Designing a nanobody against Tumebacillus thioredoxin

The target was thioredoxin from Tumebacillus, a member of a family of small redox proteins.

Target sequence: MKQATEQNFATLIEHGVVLADFHASWCPPCSNQLEVLTQIEQETADFLTLIRVDIDHCGQLVHKYGLLSVPTLLLFQEGRVVERIVGVQSKKVLLELITPYLL

Starting binder, a nanobody of 120 residues: QVQLVESGGGLVQAGGSLRLSCAASGSISIFDSMGWYRQAPGKQREVVATSLEYGFTIYADSVKGRFTISRDNDKNTVDLQMNNLKPEDTADYYCRAIRHPEGGDPDDYWGQGTQVTVSS

Structure prediction before any mutation:
Amino acid sequence: MKQATEQNFATLIEHGVVLADFHASWCPPCSNQLEVLTQIEQETADFLTLIRVDIDHCGQLVHKYGLLSVPTLLLFQEGRVVERIVGVQSKKVLLELITPYLL
Amino acid sequence: QVQLVESGGGLVQAGGSLRLSCAASGSISIFDSMGWYRQAPGKQREVVATSLEYGFTIYADSVKGRFTISRDNDKNTVDLQMNNLKPEDTADYYCRAIRHPEGGDPDDYWGQGTQVTVSS
């Protein structure tokens, strides 16, 4: 899973369907979410791009997208935010929210 | 040991249909996902269709409306119904099955492939 920076984030989300995981090292629930996201990444193959954003190193992105808590997922379609998913979610819920944009 | 065995490939005229089948042997575990990939000569392997958990399916744009993936968890099989076949569908087709065991590395299996040739 690719780690985003403030410099490359805009390029990473520009095209296709991209799921960005905003996380922090001091966030124990973030590791639970990462386990689910790793499975989704493998199973969705090239249909979905997953990236990680460490909020402690990407303060400009936290401000730009108005992030209030971690873990938070932003789903992008062609560079536009189409879903905001706050807190740890099950694999089933994430697939329900994401797959309509992959059809 | 799990083995994936593909069947149903062959030679078909453009506009025709084929049904590919993939059976998992040597295991009774239900997989988290099963899918079909293809590789044409001189090209990289690409995903064609994936059957995920909870009944979700995803298709490559090039096959939407023509191909249908279906899975039978009781038989540990995944099928690909390919309709309105085109010469550009000519490739080796591979089955893939993925299982995420608790506390371990993922099980990620590939079949040996079945050849599909679509003549004009």
């Amino acid at each position: 899973m690719k780690q985003a920076t403030e410099q490359n984030f805009a390029t990473l989300i520009e095209h296709g369907v991209v799921l960005a995981d905003f996380h922090a090292s001091w966030c124990p629930p973030c590791s639970n979410q990462l386990e689910v996201l790793t499975q989704i990444e493998q199973e969705t193959a090239d249909f979905l791009t997953l990236i990680r954003v460490d909020i402690d190193h990407c303060g400009q992105l936290v401000h730009k997208y108005g992030l209030l808590s971690v873990p938070t997922l932003l789903l992008f379609q062609e560079g536009r935010v189409v879903e905001r998913i706050v807190g740890v979610q099950s694999k089933k819920v994430l697939l329900e929210l994401i797959t309509p944009y992959l059809l | 040991q799990v083995q994936l065995v593909e069947s149903g490939g062959g030679l078909v005229q453009a506009g025709g249909s084929l049904r590919l089948s993939c059976a998992a042997s040597g295991s009774i575990s239900i997989f988290d996902s099963m899918g079909w990939y293809r590789q044409a000569p001189g090209k990289q392997r690409e995903v064609v269709a994936t059957s995920l958990e909870y009944g979700f399916t995803i298709y490559a744009d090039s096959v939407k409306g023509r191909f249908t993936i279906s899975r039978d968890n009781d038989k540990n099989t995944v099928d690909l119904q390919m309709n309105n076949l085109k010469p550009e569908d000519t490739a080796d087709y591979y089955c893939r099955a993925i299982r995420h065991p608790e506390g371990g590395d993922p099980d990620d299996y590939w079949g040996q492939g079945t050849q599909v040739t679509v003549s004009s």

The site on the target comprised a helical stretch bearing Q39, Q42, E43 and T44, the loop residues A45, D46 and F47, and the C-terminal helix with K91, K92, L95, E96, T99 and L102, followed by L103. Numbering is sequential along each chain and follows no antibody scheme.

Every structure and outcome here was computed, with designs judged at their predicted interface, and nothing was measured. Each design made changes to the incumbent, the best binder up to that point. Changes always refer to binder residues.

1. Y54N and I58S, both in CDR2, were predicted to be severely damaging. Y54 had rested against target K92, and I58 against target F47 and L102. The asparagine only grazed L95 and T99, and the serine kept F47 alone. The binder shifted, and its E53 lost a salt bridge to target K91. Small polar side chains probably left too much nonpolar surface uncovered.

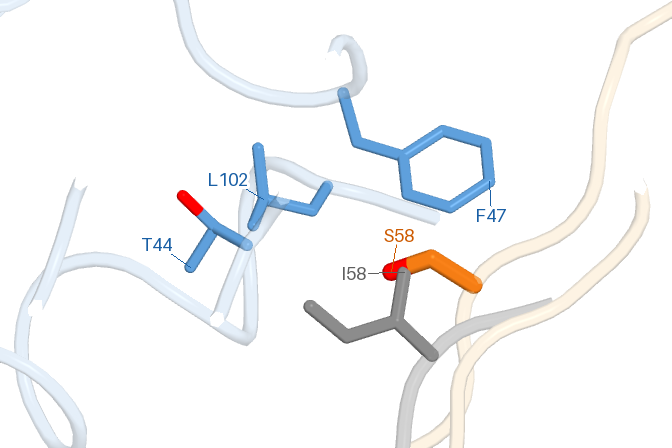
I58S near target T44, F47 and L102, with the old side chain in gray, the new one in orange and target residues in blue. Only one of the repeated predictions is pictured each time, with dashes for its possible hydrogen bonds; the description keeps to bonds found in a majority of the models.

2. D32N in CDR1 with P106Q in CDR3 was predicted to be tolerated, without gain. N32 removed a negative charge near target E43, and Q106 added a hydrogen bond to target Q42. Binder Y37 bonded to target D46, but D108 lost its bond to Q42 and L52 its contact with E43. The gains and losses may have cancelled, and the starting design remained the incumbent.

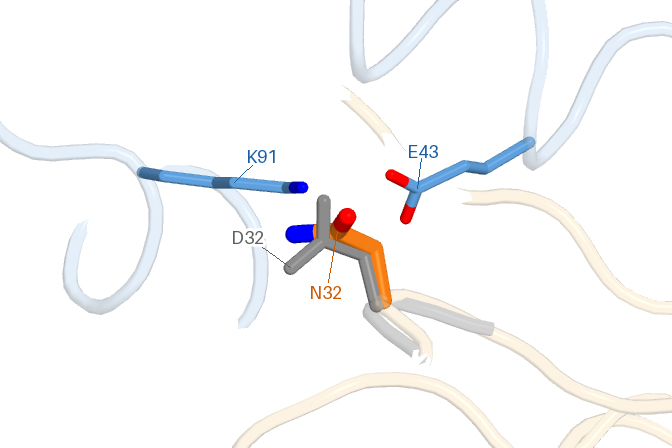
D32N beside target E43 and K91.

3. The pair Y54R and I98Y underperformed in silico. In CDR3, Y98 lay against target Q42 and E43 as the isoleucine had. R54, however, found no stable partner, perhaps because its positive charge sat poorly beside target K92. Binder D32 took over the K91 salt bridge from E53, and F56 came off target L95.

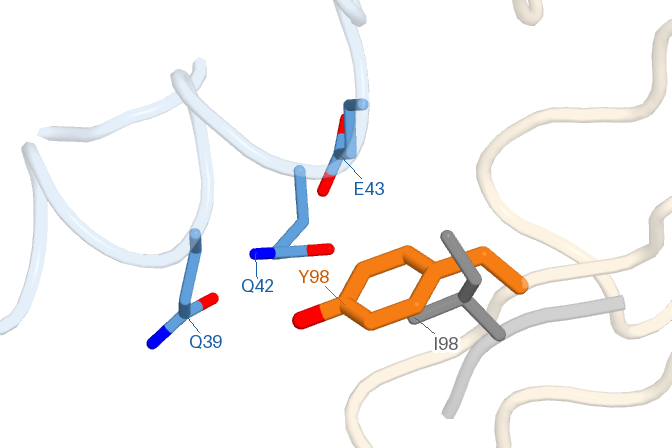
I98Y with target Q39, Q42 and E43.

4. Changing CDR3 with I98N and P106T was expected to hurt badly. T106 hydrogen-bonded to target Q42 while binder D108 let go of it, the same exchange tolerated in design 2. That cast suspicion on N98, which scarcely reached Q42 and E43. Even polar side chains have carbon stems, and isoleucine had presumably covered these better.

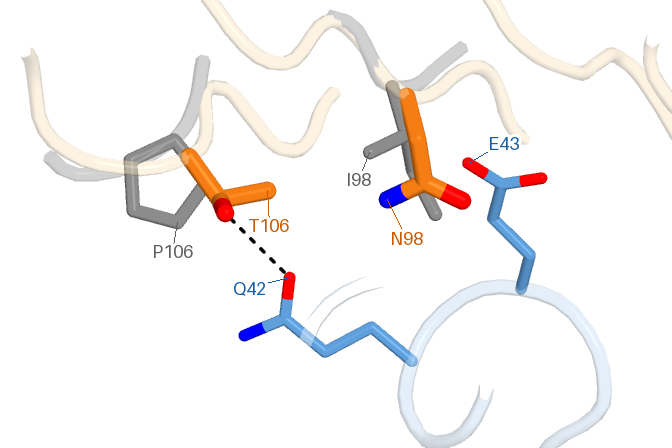
I98N and P106T next to target Q42 and E43.

5. I58L together with H100Y outperformed the incumbent in silico. Leucine, branching farther from the backbone than isoleucine, kept target F47 and L102 and also reached T44 and T99. In CDR3, Y100 retained the histidine's hydrogen bond to target E43 and added bonds to Q42 and the Q39 backbone. Binder R96 also bonded to the Q42 backbone, and framework Y37 met target A45. Either change could have supplied the gain, and both were carried forward.

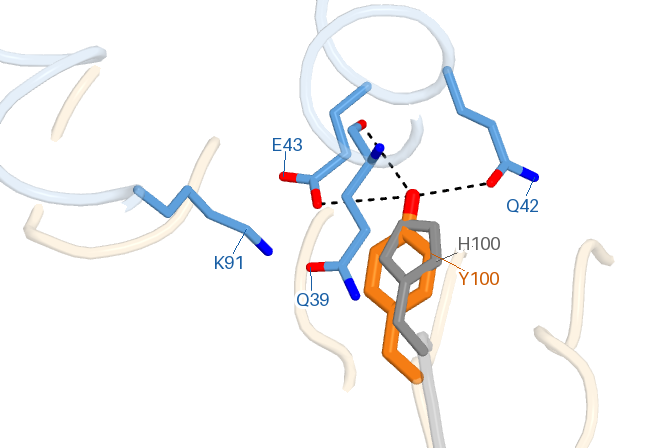
H100Y among target Q39, Q42, E43 and K91.

6. Y54T and R96Y were computed to be strongly unfavorable. Y54 had now been spanning target K92 and L95, and the shorter threonine held only L95. In CDR3, Y96 gave up the arginine's bond to the Q42 backbone and made no lasting contact. Binder F56 also lost target L95, and L58 lost T99, suggesting a looser fit along the C-terminal helix.

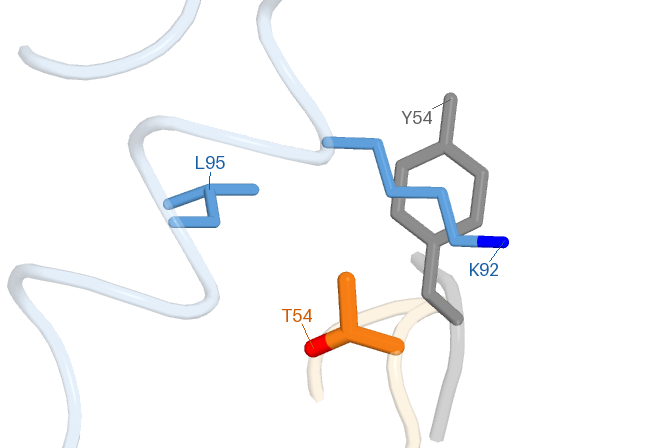
Y54T facing target K92 and L95.

7. With Y54L and L58N, the design underperformed in silico by a wide margin. It could not be placed reliably on the target, so its new contacts were unknown. The changes removed the ring beside target K92 and L95 and put an amide where leucine had covered F47 and L102. Burying a polar group on such an oily patch is usually costly.

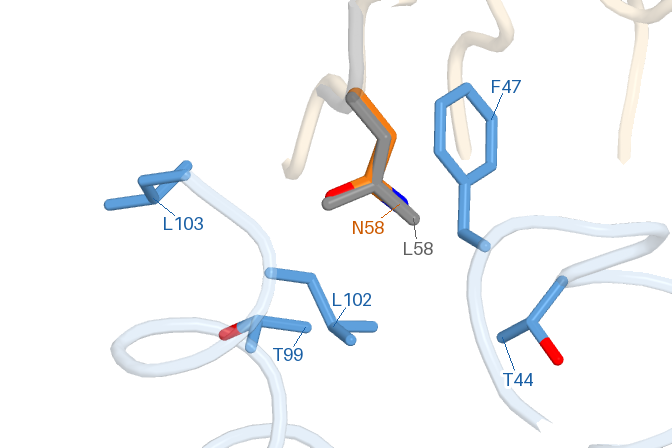
L58N, laid onto the earlier design's pose, with target T44, F47, T99, L102 and L103.

8. Heavy damage was predicted for D32H combined with Y54D, and again no dependable binding mode emerged. D32 had only brushed target E43, whereas Y54 had lain across K92 and L95. An aspartate might seem a natural partner for a lysine, but it offers little nonpolar surface, which may have mattered more here.

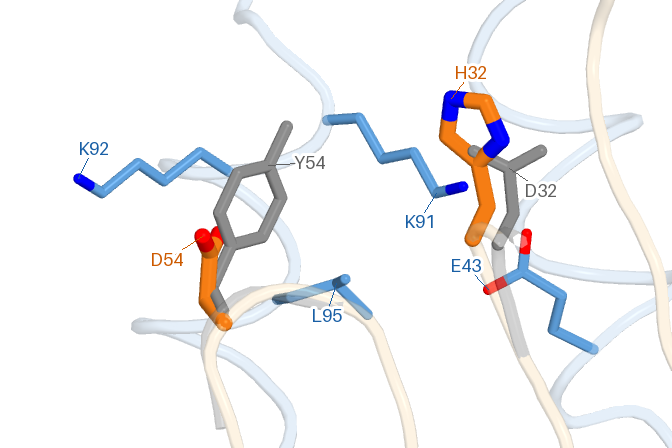
Y54D and D32H near target E43, K91, K92 and L95.

9. The CDR2 changes L52N and Y54L were expected to hurt. N52 replaced packing against target E43 with a hydrogen bond, and L54 settled against K91 and K92, leaving L95. Binder L58 lost target T99, and Y100 lost Q42. The setback was milder than in design 7, which shared Y54L, hinting that asparagine was harder to accept at position 58 than at 52.

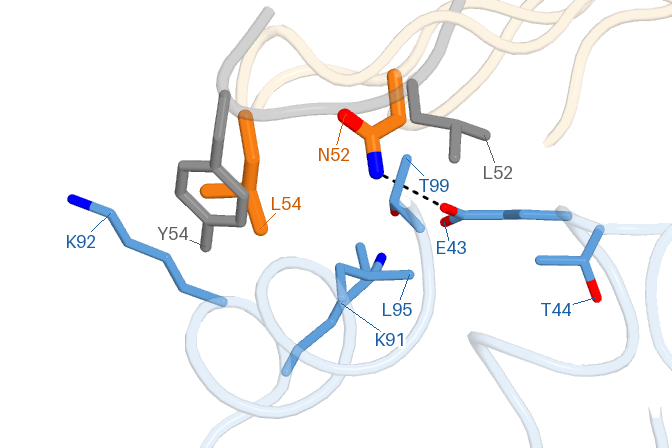
Y54L and L52N with target E43, T44, K91, K92, L95 and T99.

10. S33Q in CDR1, paired with L52K, was computed to be highly unfavorable. Both original residues had pressed against target E43. Lysine could in principle pair with that glutamate, but the complex became too uncertain to show whether it did. Two longer side chains may simply have crowded the spot.

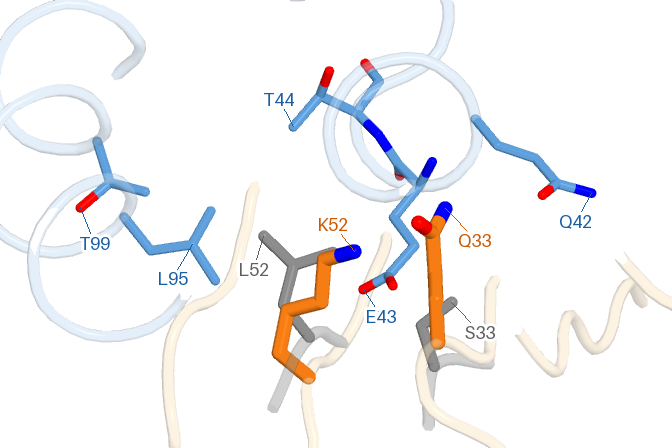
L52K and S33Q, laid onto the earlier design's pose, with target Q42, E43, T44, L95 and T99.

11. R96F and Y100M were predicted to be very damaging, and the binder had no trustworthy position on the target. Neither phenylalanine nor methionine could reproduce the hydrogen bonds that R96 and Y100 had made around target Q39, Q42 and E43. Stripping both polar groups from CDR3 plausibly weakened its modelled hold on that helix.

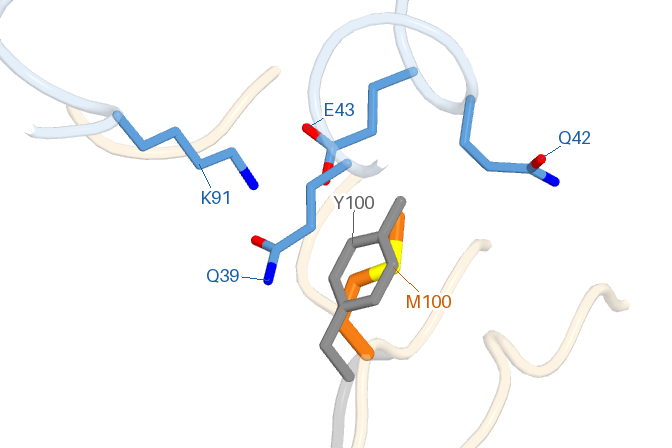
Y100M beside target Q39, Q42, E43 and K91.

12. Next came Y54R with R96K, which fell far below the incumbent in silico and yielded no reliable placement. R54 again brought a positive charge toward target K92. K96 preserved the charge near the Q42 backbone but lacked arginine's broad hydrogen-bonding group. Their shares of the loss could not be separated.

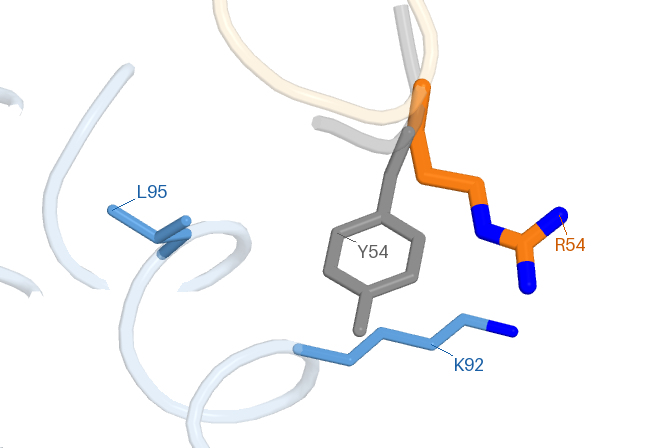
Y54R near target K92 and L95.

13. F56H in CDR2 with Y100H was predicted to be advantageous, and this design became the incumbent. H56 kept the phenylalanine's packing on target L95, E96 and T99 and added a hydrogen bond to T99. A polar ring seemed well suited to this partly polar surface. Position 100 returned to its original histidine, still bonded to target E43, while the tyrosine's extra bonds and the bond from binder R96 to Q42 disappeared. Those bonds were evidently dispensable in this setting.

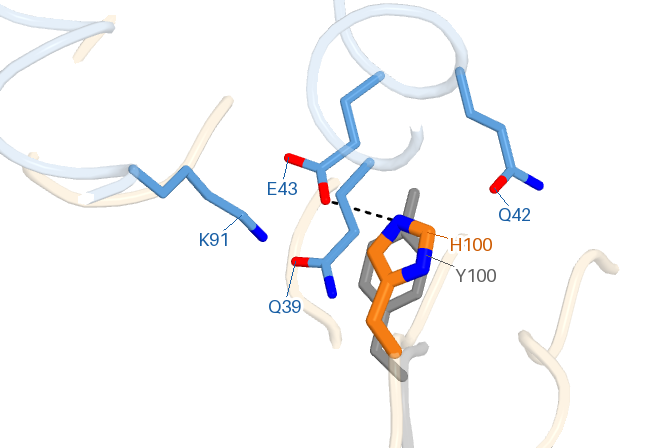
Y100H with target Q39, Q42, E43 and K91.

14. D32N and P106A were computed to be neutral, and neither was kept. N32 relieved the like-charge pairing with target E43 but only skimmed E43 and K91. Alanine at 106, like the proline, hardly met target Q42. Both positions appeared to lie at the fringe of the interface.

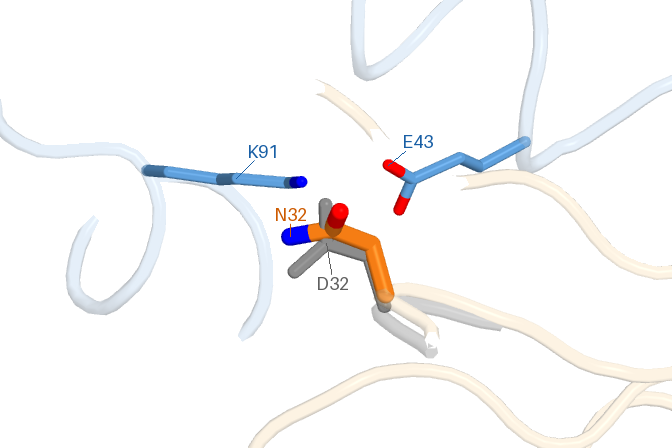
D32N alongside target E43 and K91.

15. T50N in CDR2, made with R96Y, was expected to hurt considerably. N50 kept the threonine's contact with target F47 and gained a bond to the E43 backbone. R96 had by now been only grazing Q42, and Y96 had no consistent partner. Binder Y37 lost target A45 and D108 lost its bond to Q42, but other contacts formed, so the size of the drop was not well explained.

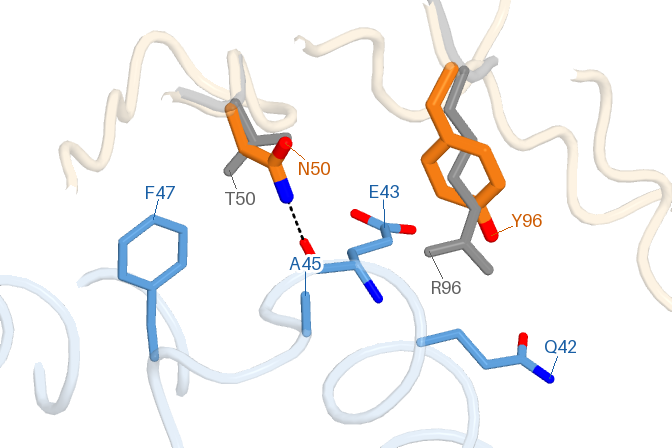
T50N and R96Y near target Q42, E43, A45 and F47.

16. S33G and L58A underperformed drastically in silico, leaving the binder's placement unresolved. Glycine removed the small side chain against target E43, and alanine was presumably too short to span F47, T99 and L102 as leucine had. The result fitted a need for nonpolar bulk at 58, although the flexible glycine could also have contributed.

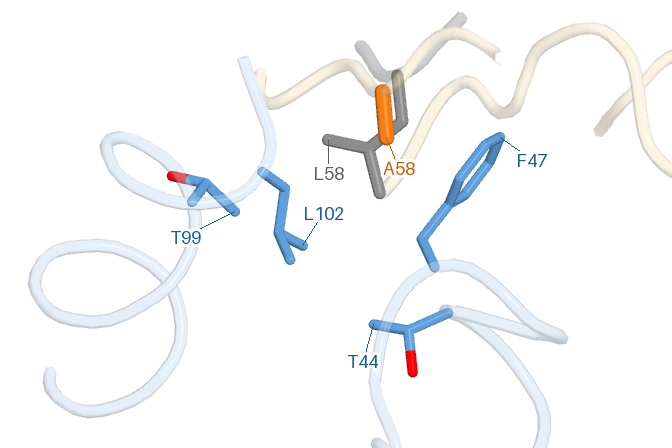
L58A with target T44, F47, T99 and L102.

17. The neighboring changes E53Y and Y54R were computed to be deeply unfavorable. Neither new residue engaged the target steadily, so the E53 salt bridge to target K91 and the Y54 packing on K92 and L95 both vanished. Binder H56 slipped off L95 and E96 as well. D32 picked up K91, apparently without making up for the loss.

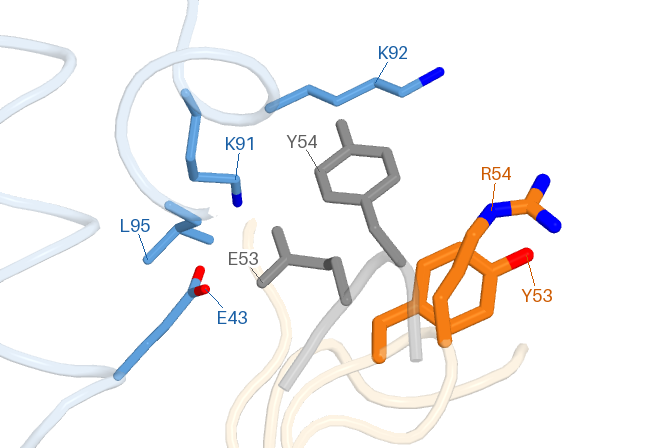
Y54R and E53Y near target E43, K91, K92 and L95.

18. In CDR1, I30V and D32N were predicted to be tolerated but brought no benefit. Neither isoleucine nor valine at 30 had a persistent contact with the target, and N32 once more only brushed E43 and K91. Removing the apparent repulsion from E43 again made no appreciable difference, and the incumbent stayed.

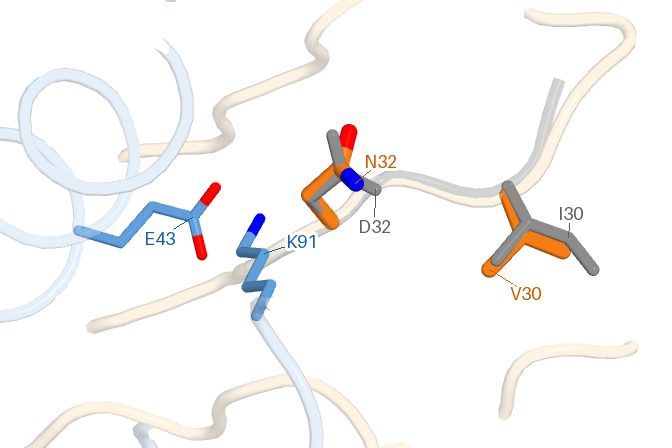
D32N and I30V with target E43 and K91.

The best binder overall was design 13, which far outperformed the start in silico and had a confidently predicted interface.

Final sequence: QVQLVESGGGLVQAGGSLRLSCAASGSISIFDSMGWYRQAPGKQREVVATSLEYGHTLYADSVKGRFTISRDNDKNTVDLQMNNLKPEDTADYYCRAIRHPEGGDPDDYWGQGTQVTVSS

It differed from the start only by F56H and I58L, since position 100 had reverted. The overall gain therefore belonged to that CDR2 pair, although neither change was tested alone.

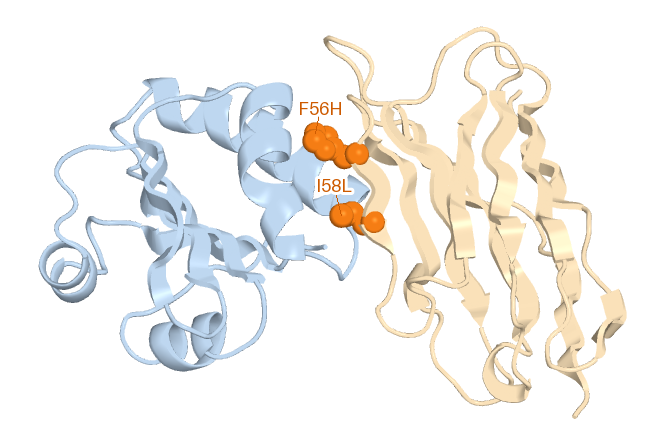
The whole final complex, with the target in pale blue, the binder in pale orange and the side chains that differ from the start as orange spheres.

So what did this target want from a binder? The predictions favored a CDR2 fitted closely along its C-terminal helix: leucine at 58 over target F47, T99 and L102, histidine at 56 for both packing and a bond to T99, tyrosine at 54 across K92 and L95, and glutamate at 53 opposite K91. Around target Q39, Q42 and E43, they favored a hydrogen-bonding ring at binder position 100, nonpolar bulk at 98 and 52, and a small serine at 33. Binder T50 and framework Y37 and V47 covered the target's A45 to F47 loop, and K64 bonded to the L103 backbone.

With changes always made in pairs, the warnings remained inferences. Every design that replaced Y54 or R96 fared worse, though contacts did not account well for R96, and so did every design with a small or polar residue at 58. The changes tried at 30 and 32, apart from D32H, and those at 106, apart from P106T, left the prediction level, and both exceptions came with another suspect change. Above all, the predictions argued against giving up nonpolar packing for a hydrogen bond or a promising charge, and favored adding a bond where the packing survived.